An acidic surface broken by hydrophobic patches poses a double problem: a binder has to cover nonpolar side chains without stranding the neighbouring carboxylates away from water or a polar partner. The site here, on a glutamine amidotransferase from Alphaproteobacteria (possibly one domain of it), combined both kinds of surface with an exposed strand edge. The binder was a nanobody. All structures and outcomes were computed rather than measured, so experiments might show different effects on binding.

Target sequence: MFTLTISDKPIAITNADEEEARELLMSEDFKEDLKYLESEGAPIWDGFATLNVRPATEEEKAEFEGADFDDEEDEDDDEEDGPYIMFLVDVTDPDEADED

Starting nanobody: EVQLVESGGGVVQPGRSLRLSCAASGFSISSYTMHWVRQAPGKGLEWIGNIGPGGRTDYNPSLKSLVTISRDDSTNTLYLQMNSLRAEDTAIYYCARELSLFTRSEPLDYRMMSWGKGTLVTVSS

Residues were numbered sequentially along each chain, without an antibody scheme. At the start, the binder's CDR3 ran beside the target strand, making backbone hydrogen bonds from Ser100 and Phe102 to target Ile85 and Phe87. Binder Leu99, Leu101 and Leu108 added nonpolar packing, and Arg104 formed salt bridges with target Glu63 and Asp90. Each design was made from and compared with the best so far, called the parent.

The first design changed binder phenylalanine 27 to tyrosine in CDR1 and arginine 111 to alanine in CDR3. Phe27 had grazed target Glu20, and Arg111 had no lasting contact. The design ranked about level with the parent and was set aside. Neither new residue engaged the target, which suggested that both positions were peripheral.

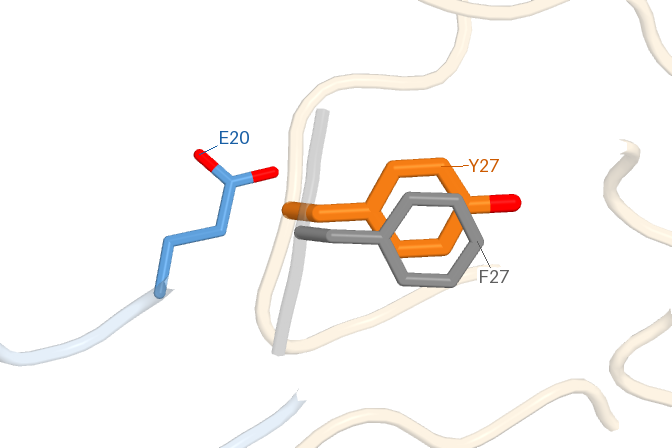
Binder phenylalanine 27 (gray, the old side chain) to tyrosine (orange, the new one), with target Glu20 in blue. Here and below, any dashes link polar atoms that lie close in one sampled model; the discussion ignores those that don't recur across predictions.

Proline 53 to histidine in CDR2 was paired with arginine 111 to isoleucine. The proline had brushed target Glu79 and Glu80, while the arginine had no partner. By the score there was little difference, and the parent stayed. His53 hydrogen-bonded to the backbone of target Glu80 and lay against Asp81, but binder Ser100 lost its backbone bond to target Ile85, perhaps offsetting the gain. Ile111 made no steady contact.

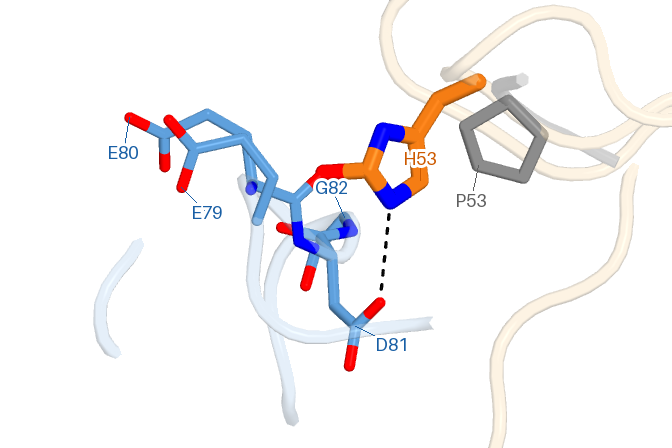
Proline 53 to histidine, with target Glu79, Glu80, Asp81 and Gly82.

Next came tyrosine 32 to lysine in CDR1 and methionine 113 to asparagine in CDR3. Tyr32 had hydrogen-bonded to target Glu20 and rested against it and Pro83; Met113 had just reached target Asp29. This design ranked lower and was dropped. It could not be placed reliably on the target, so its contacts were unknown. Loss of the ring's packing was a plausible cause, although the substitutions were not separated.

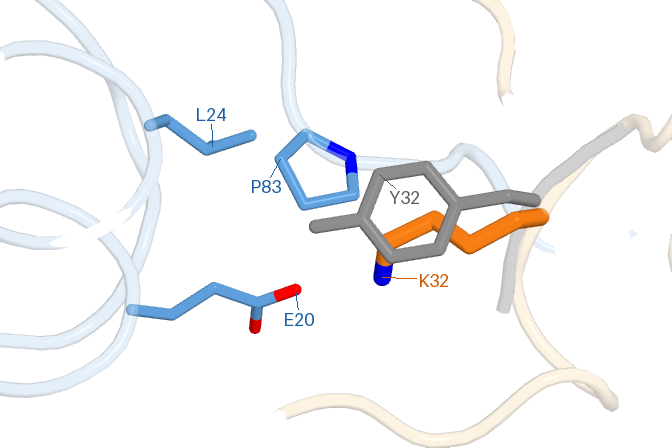
Tyrosine 32 to lysine, overlaid on the parent's pose, with target Glu20, Leu24 and Pro83.

Within CDR3, phenylalanine 102 to tyrosine was combined with methionine 113 to phenylalanine. Besides pairing with the strand, Phe102 had nestled against target Phe69, Tyr84 and Met86, whereas Met113 only skimmed Asp29. The ranking hardly moved, leaving the parent in place. Tyr102 reproduced the old contacts, so its hydroxyl appeared to be tolerated, and Phe113 stayed marginal. One backbone bond formed between binder Ser31 and target Gly82, while that between binder Ser100 and target Ile85 disappeared.

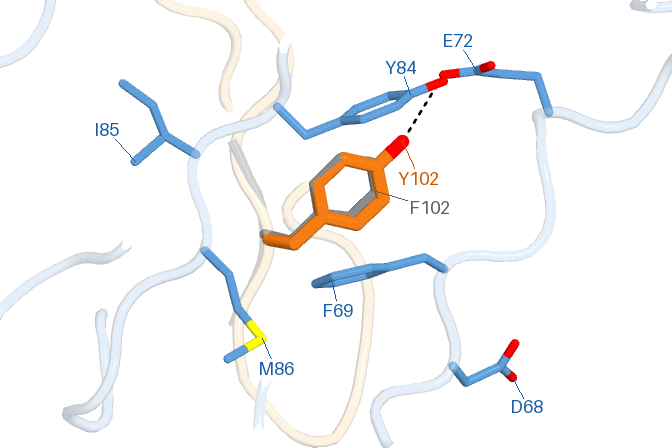
Phenylalanine 102 to tyrosine, with target residues including Phe69, Tyr84 and Met86.

A single substitution, tyrosine 110 to histidine, altered a CDR3 residue that had no persistent target contact. The design was far superior by the score and became the parent. His110 hydrogen-bonded to target Asp33 and packed against Asp33, Tyr36 and Leu37, while binder Met112 settled against target Asp29. The smaller imidazole ring probably fitted where the phenol could not, offering both a donor for the carboxylate and a flat face for packing.

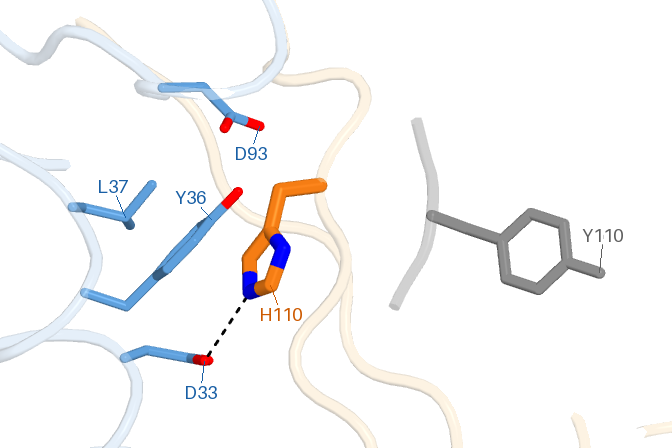
Tyrosine 110 to histidine, with the earlier binder overlaid on the new pose beside target Asp33, Tyr36, Leu37 and Asp93.

Histidine 110 to asparagine then replaced the ring that touched target Asp33, Tyr36 and Leu37. It ranked lower, so histidine was kept. Asn110 held no steady contact with the target. An amide can also donate hydrogen bonds, but it presumably lacked the reach and packing surface of the ring.

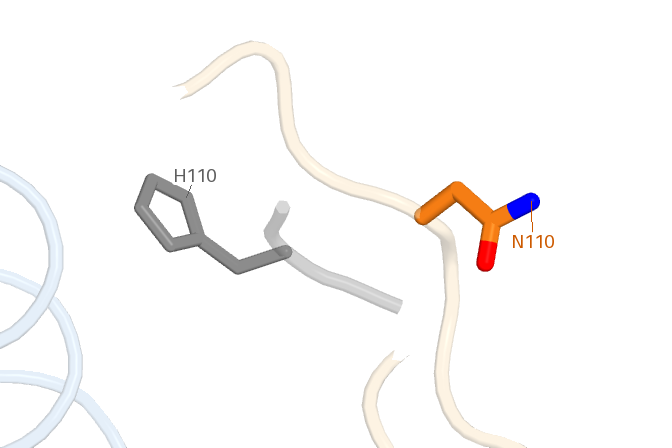
Histidine 110 to asparagine, with the earlier binder overlaid on the new pose.

Tyrosine 32 to tryptophan was made together with serine 105 to tyrosine in CDR3. Tyr32 had bonded to target Glu20 and leaned on Pro83; Ser105 had no regular partner. The result was far inferior by the score and was discarded. The binder shifted, placing Trp32 against target Leu88, Val89 and Asp90 and separating His110 from target Leu37. Tyr105 found no partner. The indole may have been too bulky for the original site, though either substitution could have contributed.

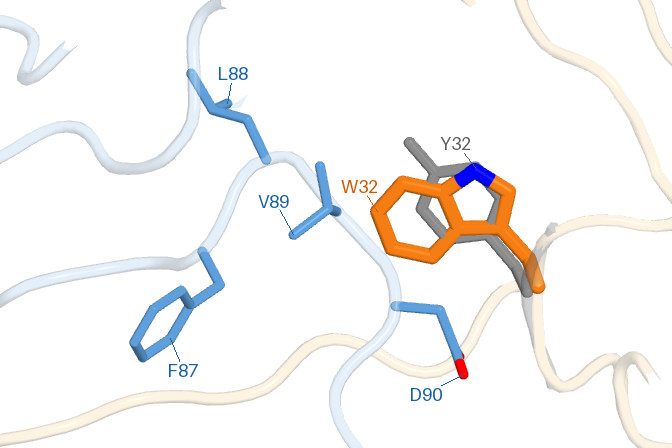
Tyrosine 32 to tryptophan, with the earlier binder overlaid on the new pose near target Phe87, Leu88, Val89 and Asp90.

Another CDR3 design carried phenylalanine 102 to proline and leucine 108 to glycine. Phe102 had paired with the strand and touched target Tyr84 and Met86, while Leu108 covered target Phe87 and Val91. It ranked far below the parent, and no reliable complex emerged. Proline lacks the backbone NH used in strand pairing, and glycine has no side chain to bury, so either could have undermined the interface.

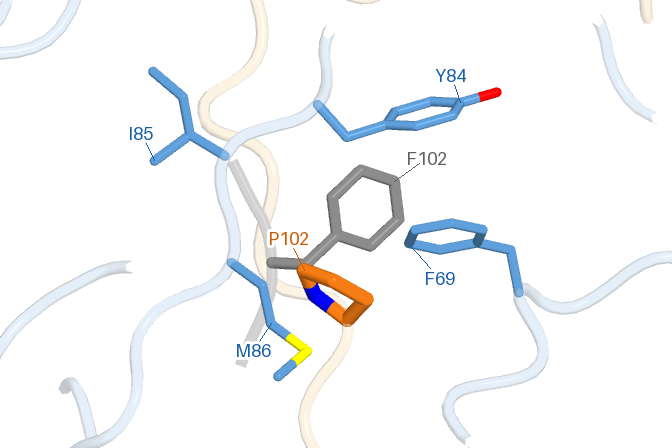
Phenylalanine 102 to proline, with target Phe69, Tyr84, Ile85 and Met86.

Near the two ends of CDR3, arginine 97 to tryptophan accompanied methionine 112 to valine. Arg97 had lightly touched target Leu24, and Met112 had lain across target Asp29 and Phe30. By the score this pair was far inferior, and it was not retained. Trp97 packed against Leu24, but Val112 reached only Asp29. Removing a positive charge near an acidic surface and uncovering Phe30 were both possible costs.

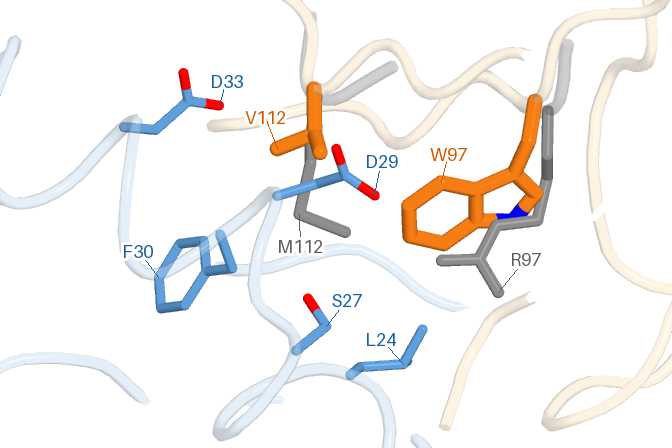
Arginine 97 to tryptophan and methionine 112 to valine, with target residues including Leu24, Asp29 and Phe30.

Leucine 99 to valine was tried alongside phenylalanine 102 to tyrosine. In the parent, Leu99 touched target Tyr84 and Ile85, and the Phe102 ring touched Tyr84 and Met86. The design ranked higher, and both substitutions were carried forward. Val99 sat against target Leu24 and Ile85, while Tyr102 kept the old contacts and added target Phe69. Valine's preference for extended backbone may have suited this stretch of CDR3. Tyr102 had earlier appeared in a neutral pair, but neither substitution was tested alone.

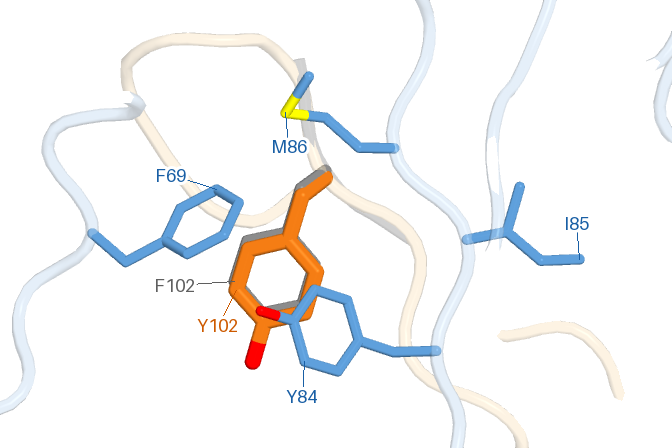
Phenylalanine 102 to tyrosine, with target Phe69, Tyr84, Ile85 and Met86.

Aspartate 109 to lysine reversed the charge of a CDR3 residue that lay against the similarly charged target Glu96. The design ranked far lower, and aspartate stayed. Lys109 made no lasting contact, the binder moved, and its His110 and Val99 parted from target Asp33 and Leu24, respectively. Despite the apparent repulsion, Asp109 may have helped maintain the loop shape that presented its neighbour.

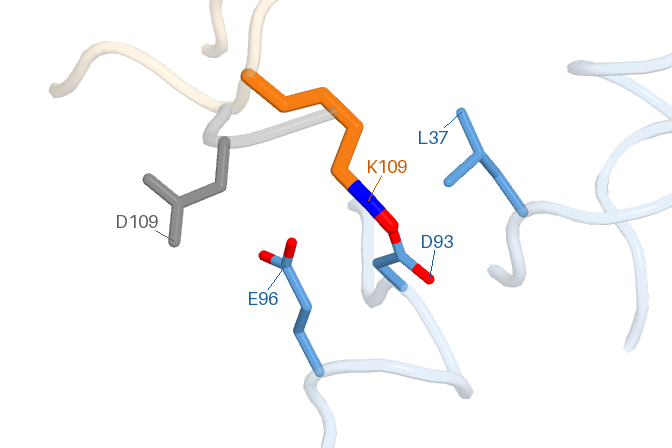
Aspartate 109 to lysine, with target Leu37, Asp93 and Glu96.

The next design joined leucine 101 to tyrosine with methionine 112 to isoleucine. Leu101 had rested on target Ile85 and Phe87, and Met112 on target Asp29 and Phe30. It proved inferior by the score and was dropped. Tyr101 kept the leucine's partners, reached Phe30 and hydrogen-bonded to target Asp33, while Ile112 kept those of methionine. The contacts did not explain the decline.

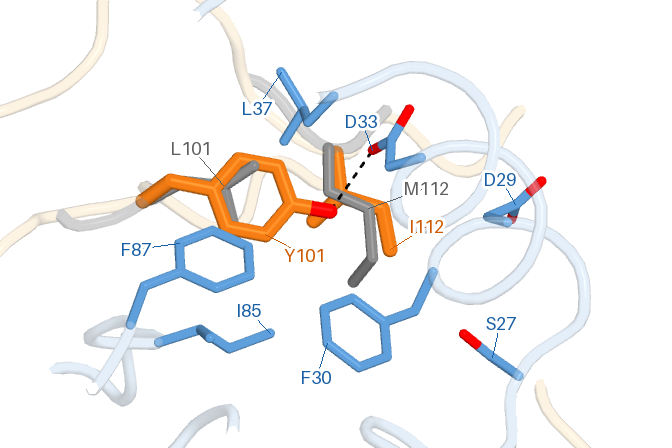
Leucine 101 to tyrosine and methionine 112 to isoleucine, with target residues including Asp29, Phe30, Asp33, Ile85 and Phe87.

Methionine 113 to arginine changed a residue in glancing contact with target Asp29. This design ranked below the parent, which was retained. Arg113 remained just as peripheral and formed no salt bridge, and binder Pro53 lost contact with target Glu80. The added charge apparently found no partner, though the cause of the drop was unclear.

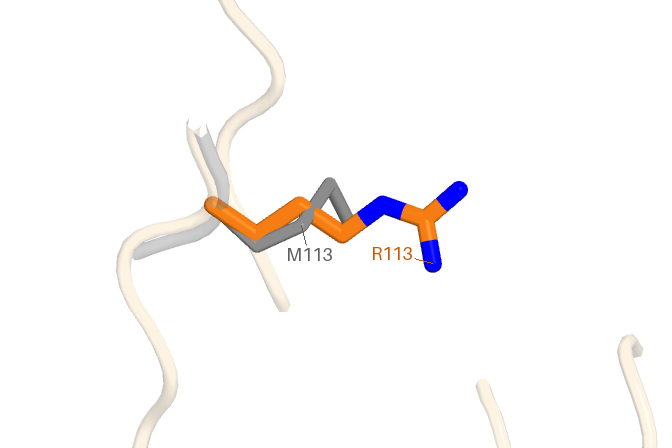
Methionine 113 to arginine in the binder.

Histidine 110 to aspartate was combined with methionine 112 to isoleucine. His110 had bonded to target Asp33 and touched Tyr36, and Met112 had covered target Asp29 and Phe30. The score placed the design lower, and neither substitution was kept. Ile112 preserved the packing, but Asp110 put a carboxylate close to Asp33. Trading a hydrogen bond for repulsion was a likely penalty, to which isoleucine may have added.

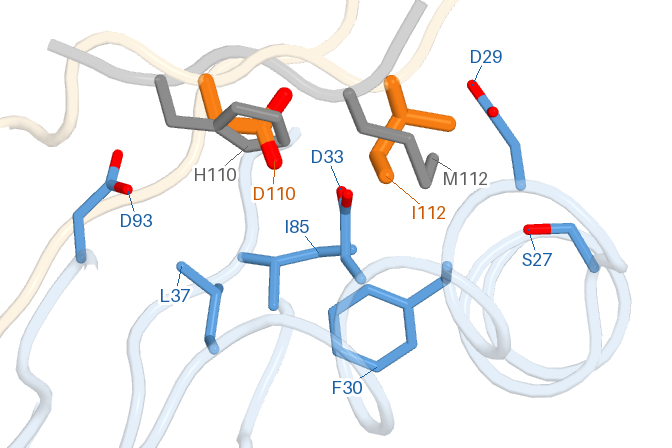
Histidine 110 to aspartate and methionine 112 to isoleucine, with target residues including Asp29, Phe30 and Asp33.

Threonine 103 to tyrosine enlarged a CDR3 residue that had loosely bordered target Phe69, Met86, Phe87 and Val91. The design was inferior by the score and was set aside. Tyr103 packed against target Phe87, Val89, Asp90 and Val91 and hydrogen-bonded to Asp90. However, binder Arg104 lost its salt bridge to target Glu63 and its bond to the Leu88 backbone, which may have outweighed the new packing.

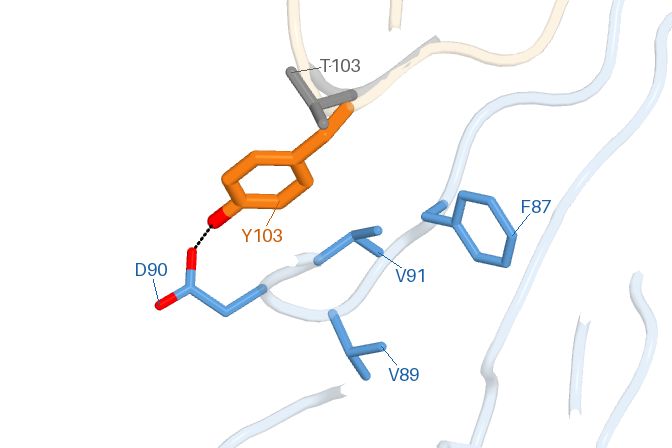
Threonine 103 to tyrosine, with target Phe87, Val89, Asp90 and Val91.

Threonine 103 to methionine put a flexible chain at the same lightly engaged position. It too ranked lower, so threonine remained. Met103 packed against target Val91, and no lost contact elsewhere accounted for the result. Together, the two designs suggested that a small, branched residue suited the loop here.

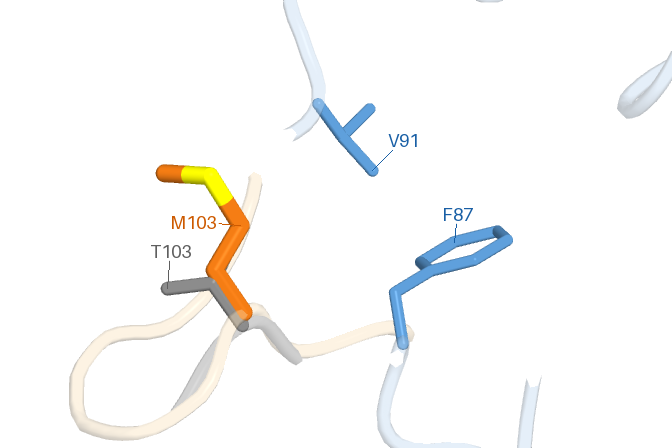
Threonine 103 to methionine, with target Phe87 and Val91.

Arginine 104 to proline came with histidine 110 to leucine. Arg104 had paired with target Glu63 and bonded to the Leu88 backbone, while His110 engaged target Asp33 and Tyr36. The design fell far below the parent in rank. The binder adopted a different pose, with neither new residue in steady contact. Losing polar anchors on both sides of the strand probably mattered, although their shares could not be separated.

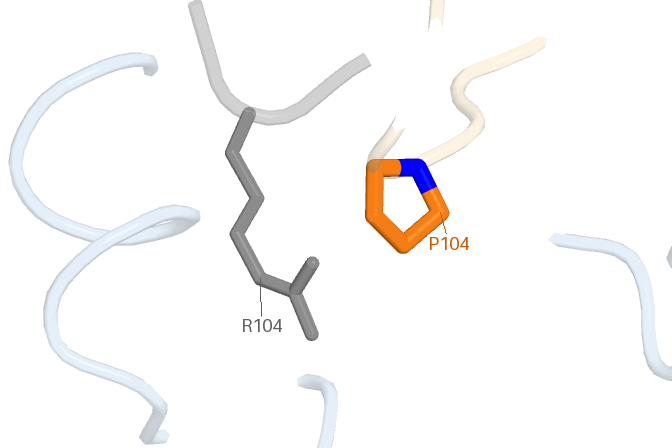
Arginine 104 to proline, with the earlier binder overlaid on the new pose.

Glycine 52 to tyrosine in CDR2 was paired with leucine 101 to tyrosine. Gly52 had no sustained contact, and Leu101 lay on target Ile85 and Phe87. Superior by the score, this design became the parent. Tyr101 again added packing against target Phe30 and Asp33 and a hydrogen bond to the latter, while Tyr52 stayed off the target. A phenol plausibly suited this boundary between nonpolar and acidic surface. Because Tyr101 had ranked lower with Ile112, however, the difference could have reflected a cost of that isoleucine, an indirect benefit of Tyr52, or both.

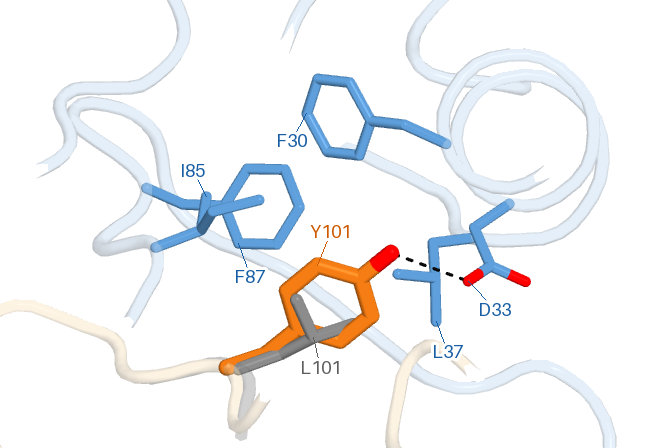
Leucine 101 to tyrosine, with target Phe30, Asp33, Leu37, Ile85 and Phe87.

Arginine 97 to serine was made with tyrosine 101 to asparagine. In this parent Arg97 formed a salt bridge with target Glu23, and Tyr101 spanned target Phe30, Asp33, Ile85 and Phe87. The design ranked far lower and was rejected. No dependable pose was obtained, possibly because a charge pair and a broad aromatic contact had been removed at once.

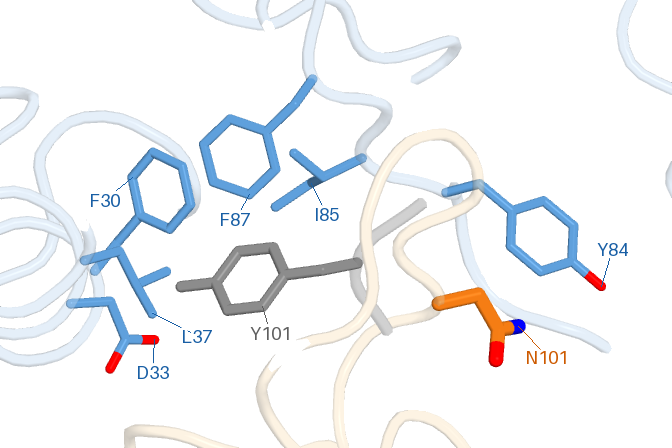
Tyrosine 101 to asparagine, with target residues including Phe30, Asp33, Ile85 and Phe87.

The best design overall carried glycine 52 to tyrosine, leucine 99 to valine, leucine 101 to tyrosine, phenylalanine 102 to tyrosine and tyrosine 110 to histidine. It ranked far higher than the start, and its interface was predicted with confidence.

Final nanobody: EVQLVESGGGVVQPGRSLRLSCAASGFSISSYTMHWVRQAPGKGLEWIGNIYPGGRTDYNPSLKSLVTISRDDSTNTLYLQMNSLRAEDTAIYYCAREVSYYTRSEPLDHRMMSWGKGTLVTVSS

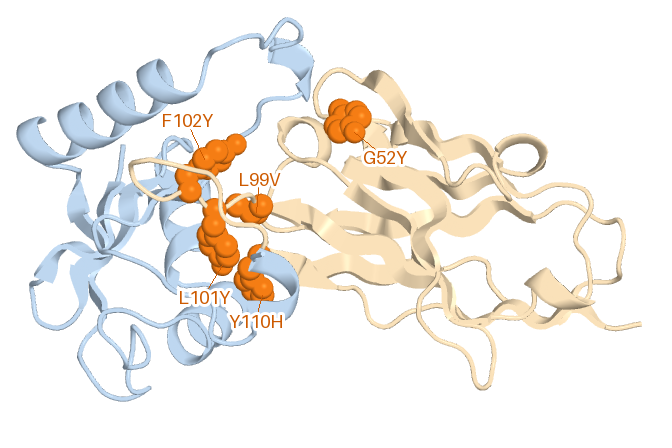
The whole final complex, with the target pale blue, the binder pale orange and side chains that differ from the start as orange spheres.

The predictions favored a binder whose CDR3 paired with target Ile85 and Phe87 through the backbone at positions 100 and 102. Around that pairing, the preferred binder had a compact aliphatic residue at 99, aromatic rings at 101 and 102, leucine at 108 and methionine at 112, with Tyr32 covering target Glu20, Leu24 and Pro83. The target's acids were best met by well-placed donors and cations: binder His110 and Tyr101 at Asp33, Arg104 at Glu63 and Arg97 at Glu23. Histidine at 110 had the clearest support, since it was tested alone.

The predictions disfavored asparagine at binder position 110, larger residues at 103, and positive charge added at 109 or 113. With less certainty, because the substitutions came in pairs, they also argued against an acid or leucine at 110, proline at 102 or 104, valine or isoleucine at 112, and replacing Tyr32. Extra contacts or a complementary charge alone did not ensure stronger predicted binding.